Antibody design against a Spirochaetales helix-turn-helix transcriptional regulator

The site on this Spirochaetales helix-turn-helix transcriptional regulator posed a mixed chemical problem. A largely hydrophobic loop ran into a helix bearing acidic and basic side chains, with a polar helix end nearby. An antibody Fv had to cover the nonpolar surface while giving partners to any charges it shielded from water.

Target sequence: MINLDKYILTPDEMLHRIADNEKARRKNMHLTQEELARRSGVSLGSLRRFEQTGDISLESLMKIAIVLNETDNLIKLFAESDPEYKSMEELLNAKRRKS

Starting Fv: VH: QVQLQESGPGLVKPSQTLSLTCSFSGFSISTSENIFGWIRQPSGKGLEWLAHIYWSGTTRYNPSLKSRLTISKDTSKNQVSLKITSVTAADTAVYFCARARYGQSLFADWGQGTLVTVSS VL: DIQMTQSTSSLSASVGDRVTITCRASQDVFKFVSWYQQKPGKAVKLLIYYSDKLQSGVPSRFSGSGSGTDYTLTISSLQQEDFATYFCLQYWSKPPTFGQGTKLEIK

Folding the sequences together gives this model.
């Protein structure tokens, strides 16, 4: 994970990183671009452009993520954290404050 | 100590392909998280970004020129190259290569530039 | 494309002066602005990145500030070697785009 306190990434650099990570995962799973395109339903041209430039629609990225087993991190974007009571102790303290 | 040196043809005829090479010393382009790019400056005019390439091979191009540009790298020669097809007099400029540090700055280290003139 | 406008094309000053050069973006660039020094026949030098971060090896008399659309480069006490052309770059959005430059001339 990149230490964001040390790095100030542009949108272009973020797109590059995501595309580079996708390409590495595809290769680790021994998938050609043609095979990933077929399985995901993303056109080969769109997949090649994504790996070359980082440009892709969100829908196409989600389809690729399904095939590459990476949906969990994507759907957590902008999600709220777990409820503020992460432990039984925190939950019990909150109930004690209700009167 | 990082050094960048542009190499180009000096003179190119209209309609031909302009080829430029940037050679690097003081580091290997194959092992660092750097971005390498090309910028040009026509005589008496401002600077124009042309393209850059990430260490991974991912490329970016100026959309106004995109069909004419190809940026590439050759890790065995420690070089980055730019090709511009179908040149005209408007492509006459000083051409700079530059290096950017990923996640810090765009175009931190520059070469001294090489003049390319497009003339019959 | 995001336009970067340096409204002053040239500026006359004396050694020791405090100089401010401004750059306006056509839309918010979220501090992704850098400042460069250009002298004829020499490699362009990065001074400031991310609006206010001083590049390594650059004298502390150079500083930057700004957010949103308005950005400034300041030289707190001008030295002889500082007479050059200065330009900004936005690198928030593709294509990255440069200001036209401000030539700082000796008075």

All structures and outcomes here were computed, and none was tested by experiment. Residues are numbered sequentially along each chain, without an antibody numbering scheme. Each variant was made from and compared with the parent, the best design up to that point.

Variant 1 combined heavy-chain Glu33Trp, Tyr54Phe, Arg60Gly and Tyr102Asp. Glu33 had grazed target Arg17, Tyr54 and Arg60 had bonded to target Asp12, and Tyr102 had lain against target Leu9, Glu13 and Arg17. Predicted binding was far weaker, and no reliable pose emerged. Removing partners of Asp12 and placing an acid near Glu13 were plausible causes, though the mutations could not be separated.

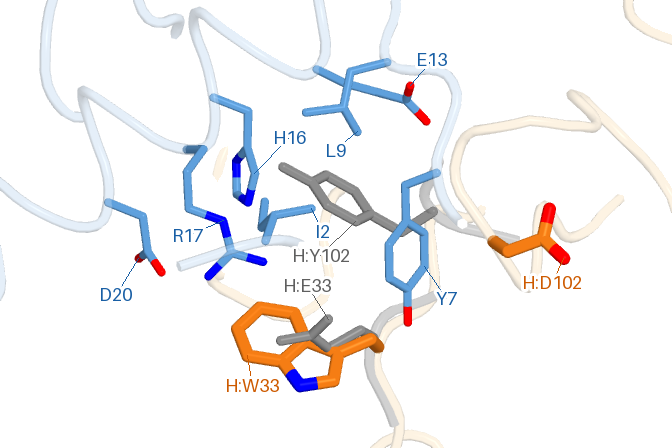
Heavy-chain Tyr102Asp and Glu33Trp overlaid on the parent's pose near target Leu9, Glu13 and Arg17, with old side chains gray, new ones orange and target residues blue. Each close-up shows one of several predicted models, with close polar atoms joined by dashes; the text counts only contacts that most of the models share.

Variant 2 made light-chain Trp92Tyr in CDR-L3, where the tryptophan had packed against target Pro11. Predicted affinity decreased sharply, and the complex could not be placed with confidence. Proline rings stack well on aromatic faces, and the smaller tyrosine probably covered this one less fully.

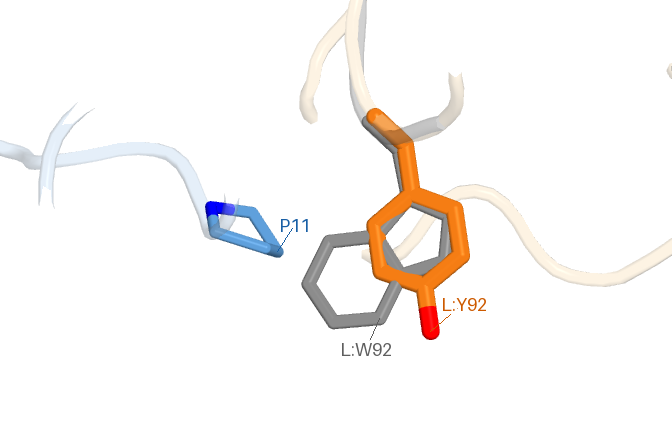
Light-chain Trp92Tyr overlaid on the parent's pose beside target Pro11.

Variant 3 introduced heavy-chain Gln104Arg at a CDR-H3 position that had only brushed target Ile8. It ranked far lower, with no dependable pose. So slight an original contact did not explain the drop.

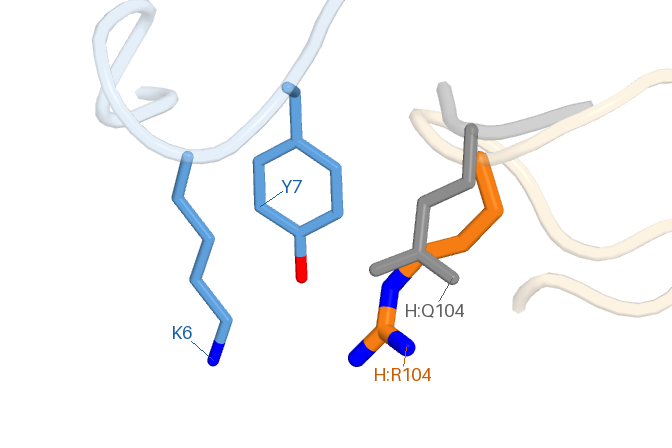
Heavy-chain Gln104Arg overlaid on the parent's pose near target Lys6 and Tyr7.

Variant 4 carried light-chain Phe32Tyr in CDR-L1, whose ring had rested on target Ile8, Leu9 and Thr10. Predicted binding was essentially unchanged, and the parent was kept. Tyrosine preserved the packing and added a hydrogen bond to the Leu9 backbone, which perhaps only repaid the cost of taking its hydroxyl out of water.

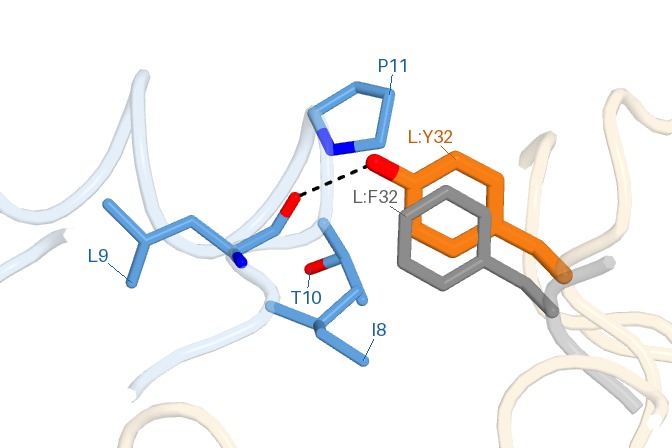
Light-chain Phe32Tyr beside target Ile8, Leu9, Thr10 and Pro11.

Variant 5 joined heavy-chain His52Gln and Tyr102Gly with light-chain Phe32Leu and Tyr50Asn. His52 had hydrogen-bonded to target Asp12, while the other three had covered target Ile8 to Thr10, Glu13 and Arg17. The modelled interaction got much weaker, and no trustworthy pose remained. Losing several aromatic rings at once likely stripped too much packing from the loop and adjoining helix.

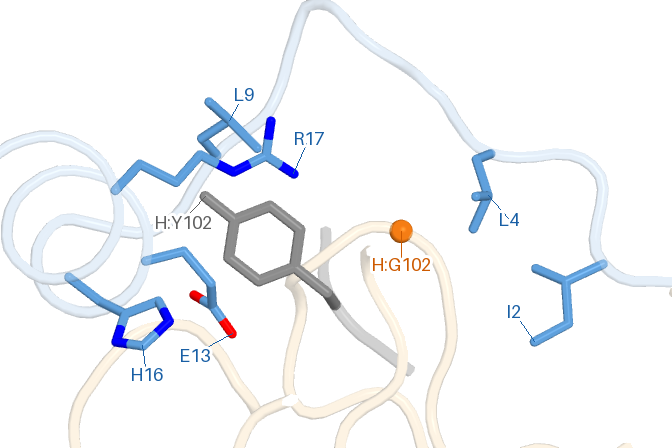
Heavy-chain Tyr102Gly near target Leu9, Glu13, His16 and Arg17.

Variant 6 combined heavy-chain Glu33Asp, Ile35Tyr, Thr58Gln and Gln104Arg. Thr58 had packed on target His16 and Thr53, while Glu33, Ile35 and Gln104 had made only glancing contact with target Arg17, Glu13 and Ile8, respectively. Predicted affinity increased, and this became the parent. Tyr35 hydrogen-bonded to Glu13, Gln58 reached the His16 backbone and packed on target Gln52, Arg104 lay against target Tyr7, and Asp33 grazed target Ile2. Heavy-chain Tyr54 lost its packing on Glu13, as did light-chain Lys53 on Ile8. Longer polar side chains reaching new partners may have driven the gain, but none could be credited alone. Since Gln104Arg had fared badly by itself, its effect apparently depended on the accompanying mutations.

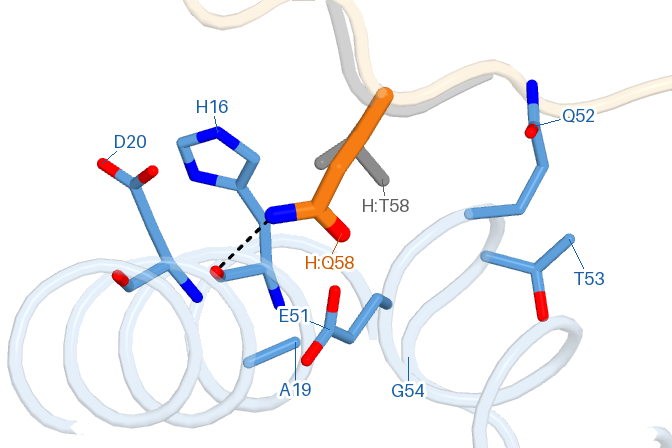
Heavy-chain Thr58Gln near target His16, Gln52 and Thr53.

Variant 7 made heavy-chain Asn34Tyr, Tyr35Thr, Gln58Thr and Gly103Leu. Asn34 had no steady target contact, Tyr35 and the Gly103 backbone had bonded to target Glu13, and Gln58 to the backbone of target His16. The set was predicted to weaken binding greatly and gave no credible pose. The shorter threonines probably could not reach those partners, and leucine may have crowded the close approach of CDR-H3.

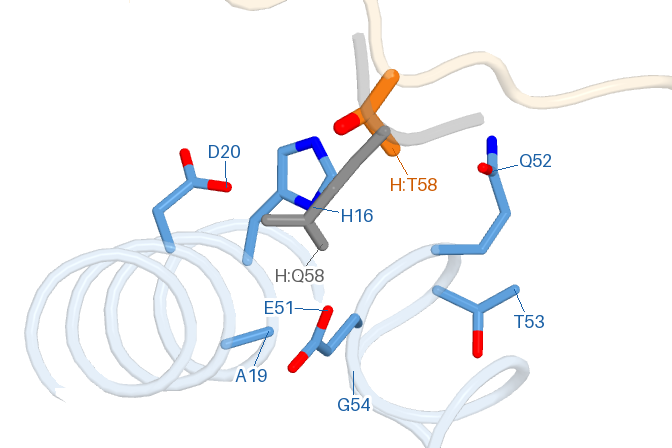
Heavy-chain Gln58Thr with target His16, Gln52 and Thr53.

Variant 8 paired heavy-chain Gly103Lys with Arg104Ile. The glycine backbone had bonded to target Glu13, and the arginine had packed on target Tyr7. Predicted binding was much weaker, and the pose was uncertain. As in variant 7, a side chain at 103 may not have fitted, although losing the Tyr7 contact could also have contributed.

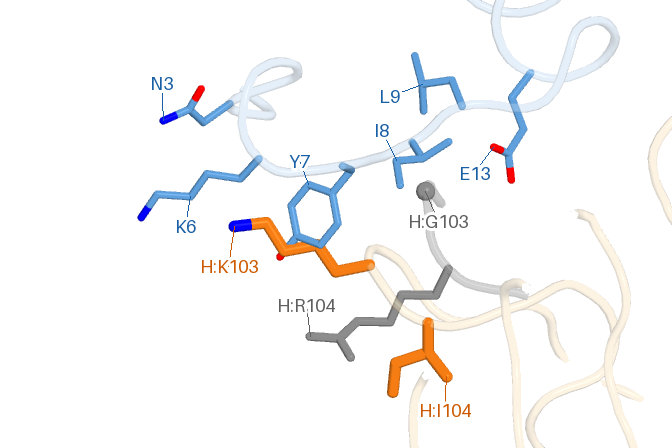
Heavy-chain Gly103Lys and Arg104Ile overlaid on the parent's pose near target Tyr7, Ile8 and Glu13.

Variant 9 changed CDR-H2 with heavy-chain Ser56Gly and Gly57Tyr. Ser56 had hydrogen-bonded to target His16, and Gly57 had lightly touched target Gln52. The pair ranked far below the parent, without a convincing pose. The serine hydroxyl was gone, and replacing glycine with a bulky ring may have strained the turn.

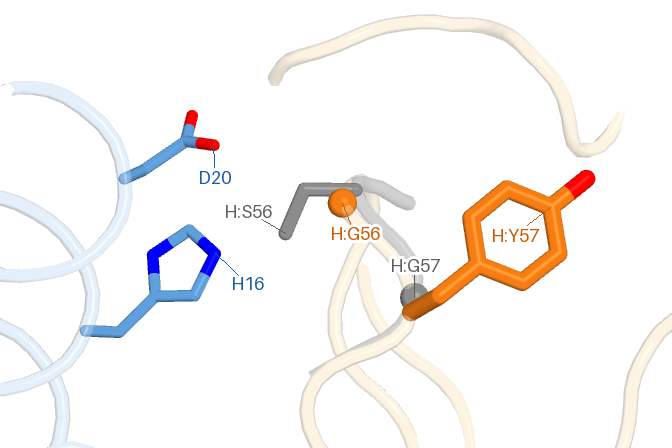
Heavy-chain Ser56Gly and Gly57Tyr overlaid on the parent's pose near target His16 and Asp20.

Variant 10 combined heavy-chain Arg60Tyr with light-chain Lys94Arg. Arg60 had formed a salt bridge with target Asp12 and bonded to the backbones of target Asp12 and Thr53, while Lys94 had paired with target Asp55. Predicted affinity fell steeply, leaving no reliable pose. Position 94 kept its charge, so losing the cation at 60 seemed the likelier cause.

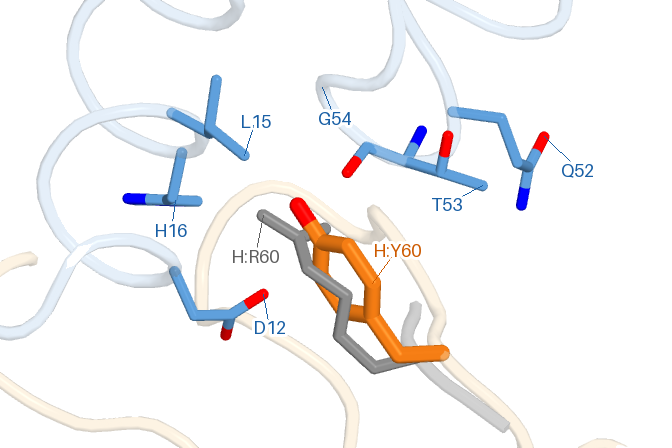
Heavy-chain Arg60Tyr overlaid on the parent's pose near target Asp12, Gln52 and Thr53.

Variant 11 tested light-chain Trp92Tyr on the current parent, where the tryptophan still lay against target Pro11. The modelled interaction again got far weaker, with no well-defined pose. The heavy-chain mutations from variant 6 evidently did not compensate for the smaller ring.

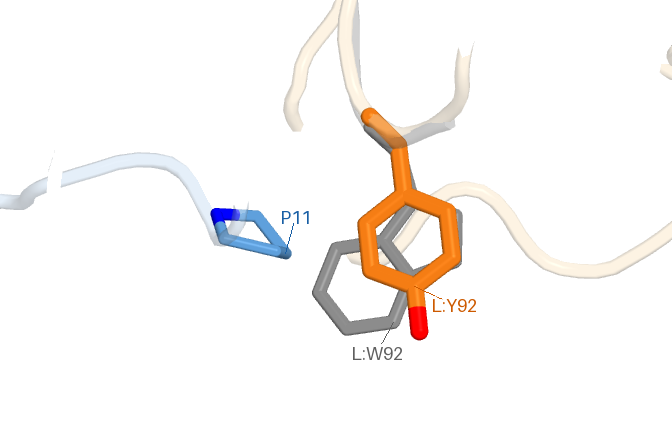
Light-chain Trp92Tyr overlaid on the parent's pose next to target Pro11.

Variant 12 made light-chain Trp92Phe at the same contact with target Pro11. Predicted binding was much weaker, and the pose could not be trusted. Phenylalanine has no hydroxyl, so the shared problem with tyrosine was probably the loss of the broad indole ring.

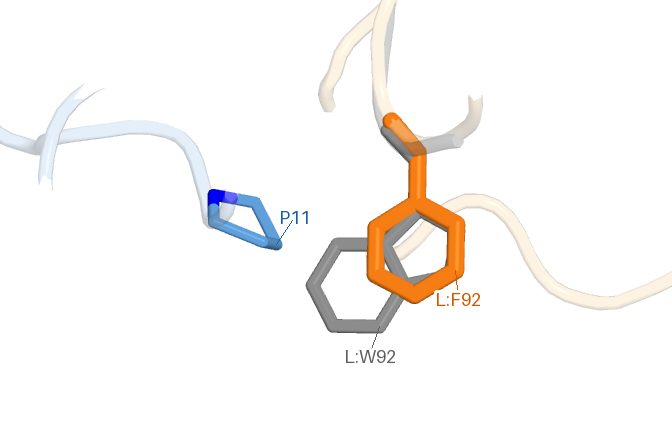
Light-chain Trp92Phe overlaid on the parent's pose beside target Pro11.

Variant 13 introduced heavy-chain Ala100Ser at a CDR-H3 position with no lasting target contact. It was predicted to strengthen binding and became the parent. Serine made no steady contact either, and hydrogen bonds from heavy-chain His52 to target Asp12 and from heavy-chain Arg60 to that residue's backbone disappeared. The contacts did not explain the gain, which may have come from a change in loop shape.

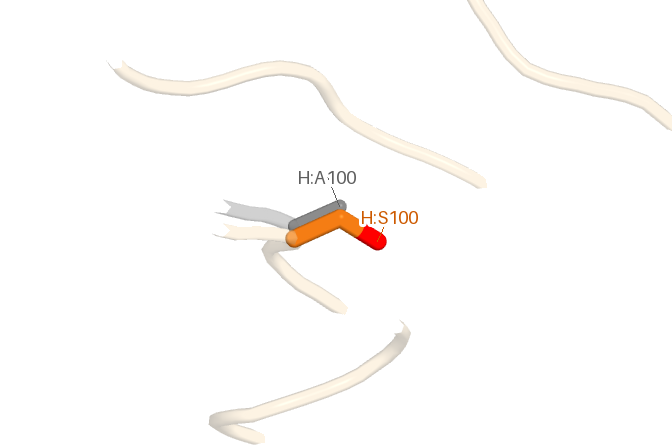
Heavy-chain Ala100Ser, with no target residue close enough to be drawn.

Variant 14 carried heavy-chain Arg60Lys. The arginine had packed on target Asp12 and Thr53, forming a salt bridge with the former and a hydrogen bond to the backbone of the latter. Predicted affinity decreased. Lysine kept the packing but paired with target Asp55 instead and lost the backbone bond, while heavy-chain His52 regained its bond to Asp12. Charge alone seemed insufficient, probably because arginine's broad guanidinium group can engage a carboxylate and a backbone carbonyl together.

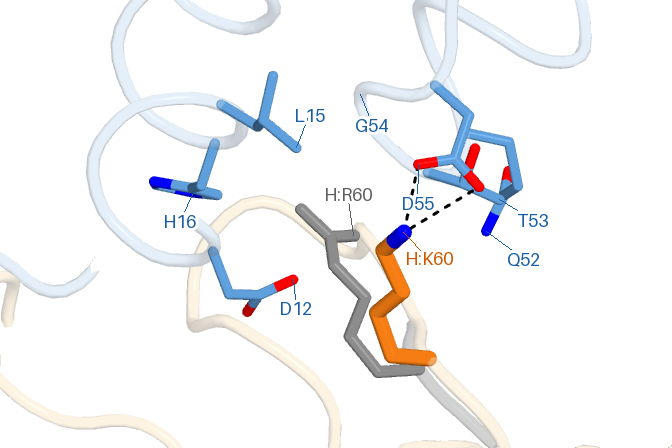
Heavy-chain Arg60Lys near target Asp12, Thr53 and Asp55.

Variant 15 paired heavy-chain Leu106Gln with light-chain Pro96Arg, at positions that had made no steady contact with the target. The modelled interaction got stronger, and both mutations passed into the new parent. Gln106 hydrogen-bonded to target Glu13, while Arg96 remained without a steady partner. An amide suits a carboxylate better than leucine does, but an indirect contribution from Arg96 could not be excluded.

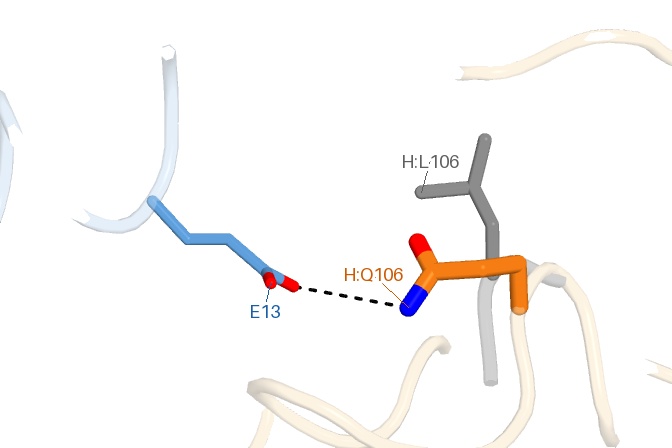
Heavy-chain Leu106Gln beside target Glu13.

Variant 16 made heavy-chain Arg101Asp and Tyr102Phe. Arg101 had skimmed target Glu13, while Tyr102 had packed on target Tyr7, Leu9, Glu13 and His16 and bonded to the Glu13 backbone. It ranked about level with the parent, which was retained. Asp101 still only grazed Glu13. Phe102 lost the hydrogen bond and exchanged Tyr7 for target Arg17, which also gained a salt bridge from heavy-chain Asp33. Either the hydroxyl mattered little or the new contacts offset its loss.

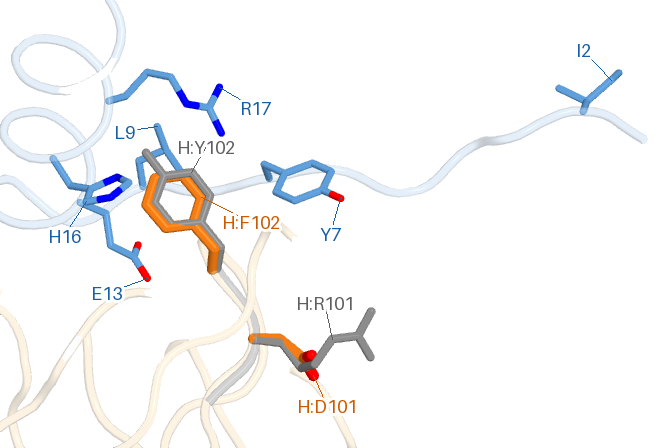
Heavy-chain Tyr102Phe and Arg101Asp near target Tyr7, Glu13, His16 and Arg17.

Variant 17 combined the heavy-chain reversions Tyr35Ile, Gln58Thr and Arg104Gln with light-chain Trp92Phe. The parent's residues had engaged target Glu13, His16, Tyr7 and Pro11, respectively. Predicted binding was far weaker. Ile35 and Thr58 still packed but made no hydrogen bonds, Gln104 only brushed target Lys6 and Tyr7, and Phe92 stayed on Pro11. Heavy-chain Tyr54 and Tyr102 gained hydrogen bonds, evidently too little to compensate. Trp92Phe had been costly alone, so the reversions' share was unclear.

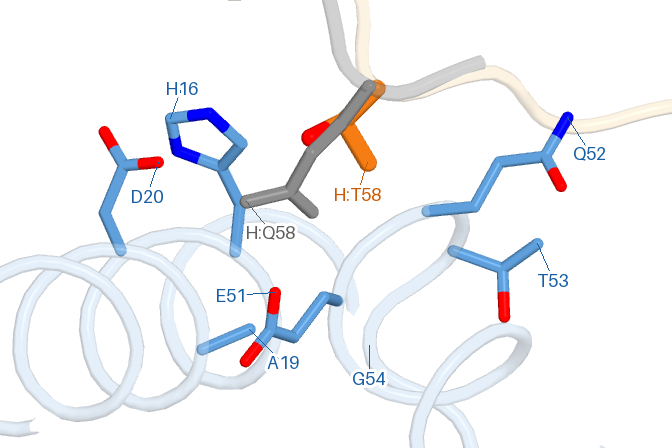
Heavy-chain Gln58Thr near target His16, Gln52 and Thr53.

Variant 15 was the best design overall, ranking far higher than the start with a confidently predicted interface. It carried heavy-chain Glu33Asp, Ile35Tyr, Thr58Gln, Ala100Ser, Gln104Arg and Leu106Gln, plus light-chain Pro96Arg.

Final Fv: VH: QVQLQESGPGLVKPSQTLSLTCSFSGFSISTSDNYFGWIRQPSGKGLEWLAHIYWSGQTRYNPSLKSRLTISKDTSKNQVSLKITSVTAADTAVYFCARSRYGRSQFADWGQGTLVTVSS VL: DIQMTQSTSSLSASVGDRVTITCRASQDVFKFVSWYQQKPGKAVKLLIYYSDKLQSGVPSRFSGSGSGTDYTLTISSLQQEDFATYFCLQYWSKPRTFGQGTKLEIK

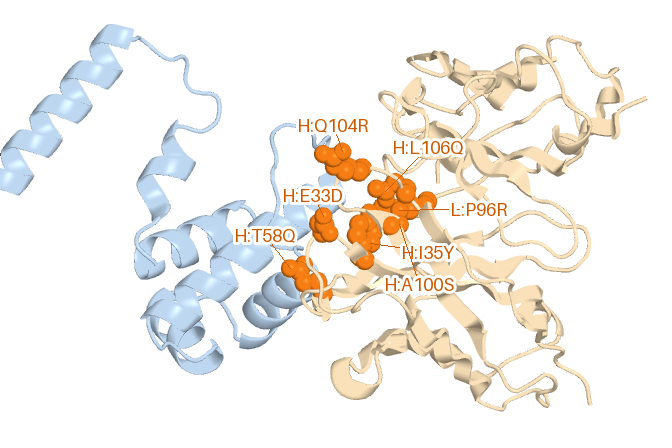
The whole final complex, with the target pale blue, the binder pale orange and side chains that differ from the start as orange spheres.

The predictions favored aromatic cover over target Tyr7 to Pro11, supplied by light-chain Phe32, Tyr50, Tyr91 and Trp92 and heavy-chain Tyr102. Light-chain position 92 needed tryptophan against Pro11, whereas light-chain 32 accepted phenylalanine or tyrosine, as did heavy-chain 102 alongside Arg101Asp.

On the acidic side, the predictions favored cations and hydrogen-bond donors. Target Asp12 was held by heavy-chain Arg60, His52 and Tyr54 and light-chain Lys94, with arginine preferred over lysine at 60. Target Glu13 was met by heavy-chain Tyr35, Gln106 and the Gly103 backbone, and target His16 and Gln52 by heavy-chain residues 54 to 59, including Ser56 and Gln58. Heavy-chain Ser100 was favored despite making no steady contact.

The clearest things to avoid in the models were shrinking light-chain Trp92 and replacing heavy-chain Arg60. Stripping several aromatic rings, or adding side chains at heavy-chain Gly57 or Gly103, also fared badly, though only in combined mutations. Heavy-chain Arg104 was disfavored alone in the starting Fv and was carried forward only with the changes at 33, 35 and 58.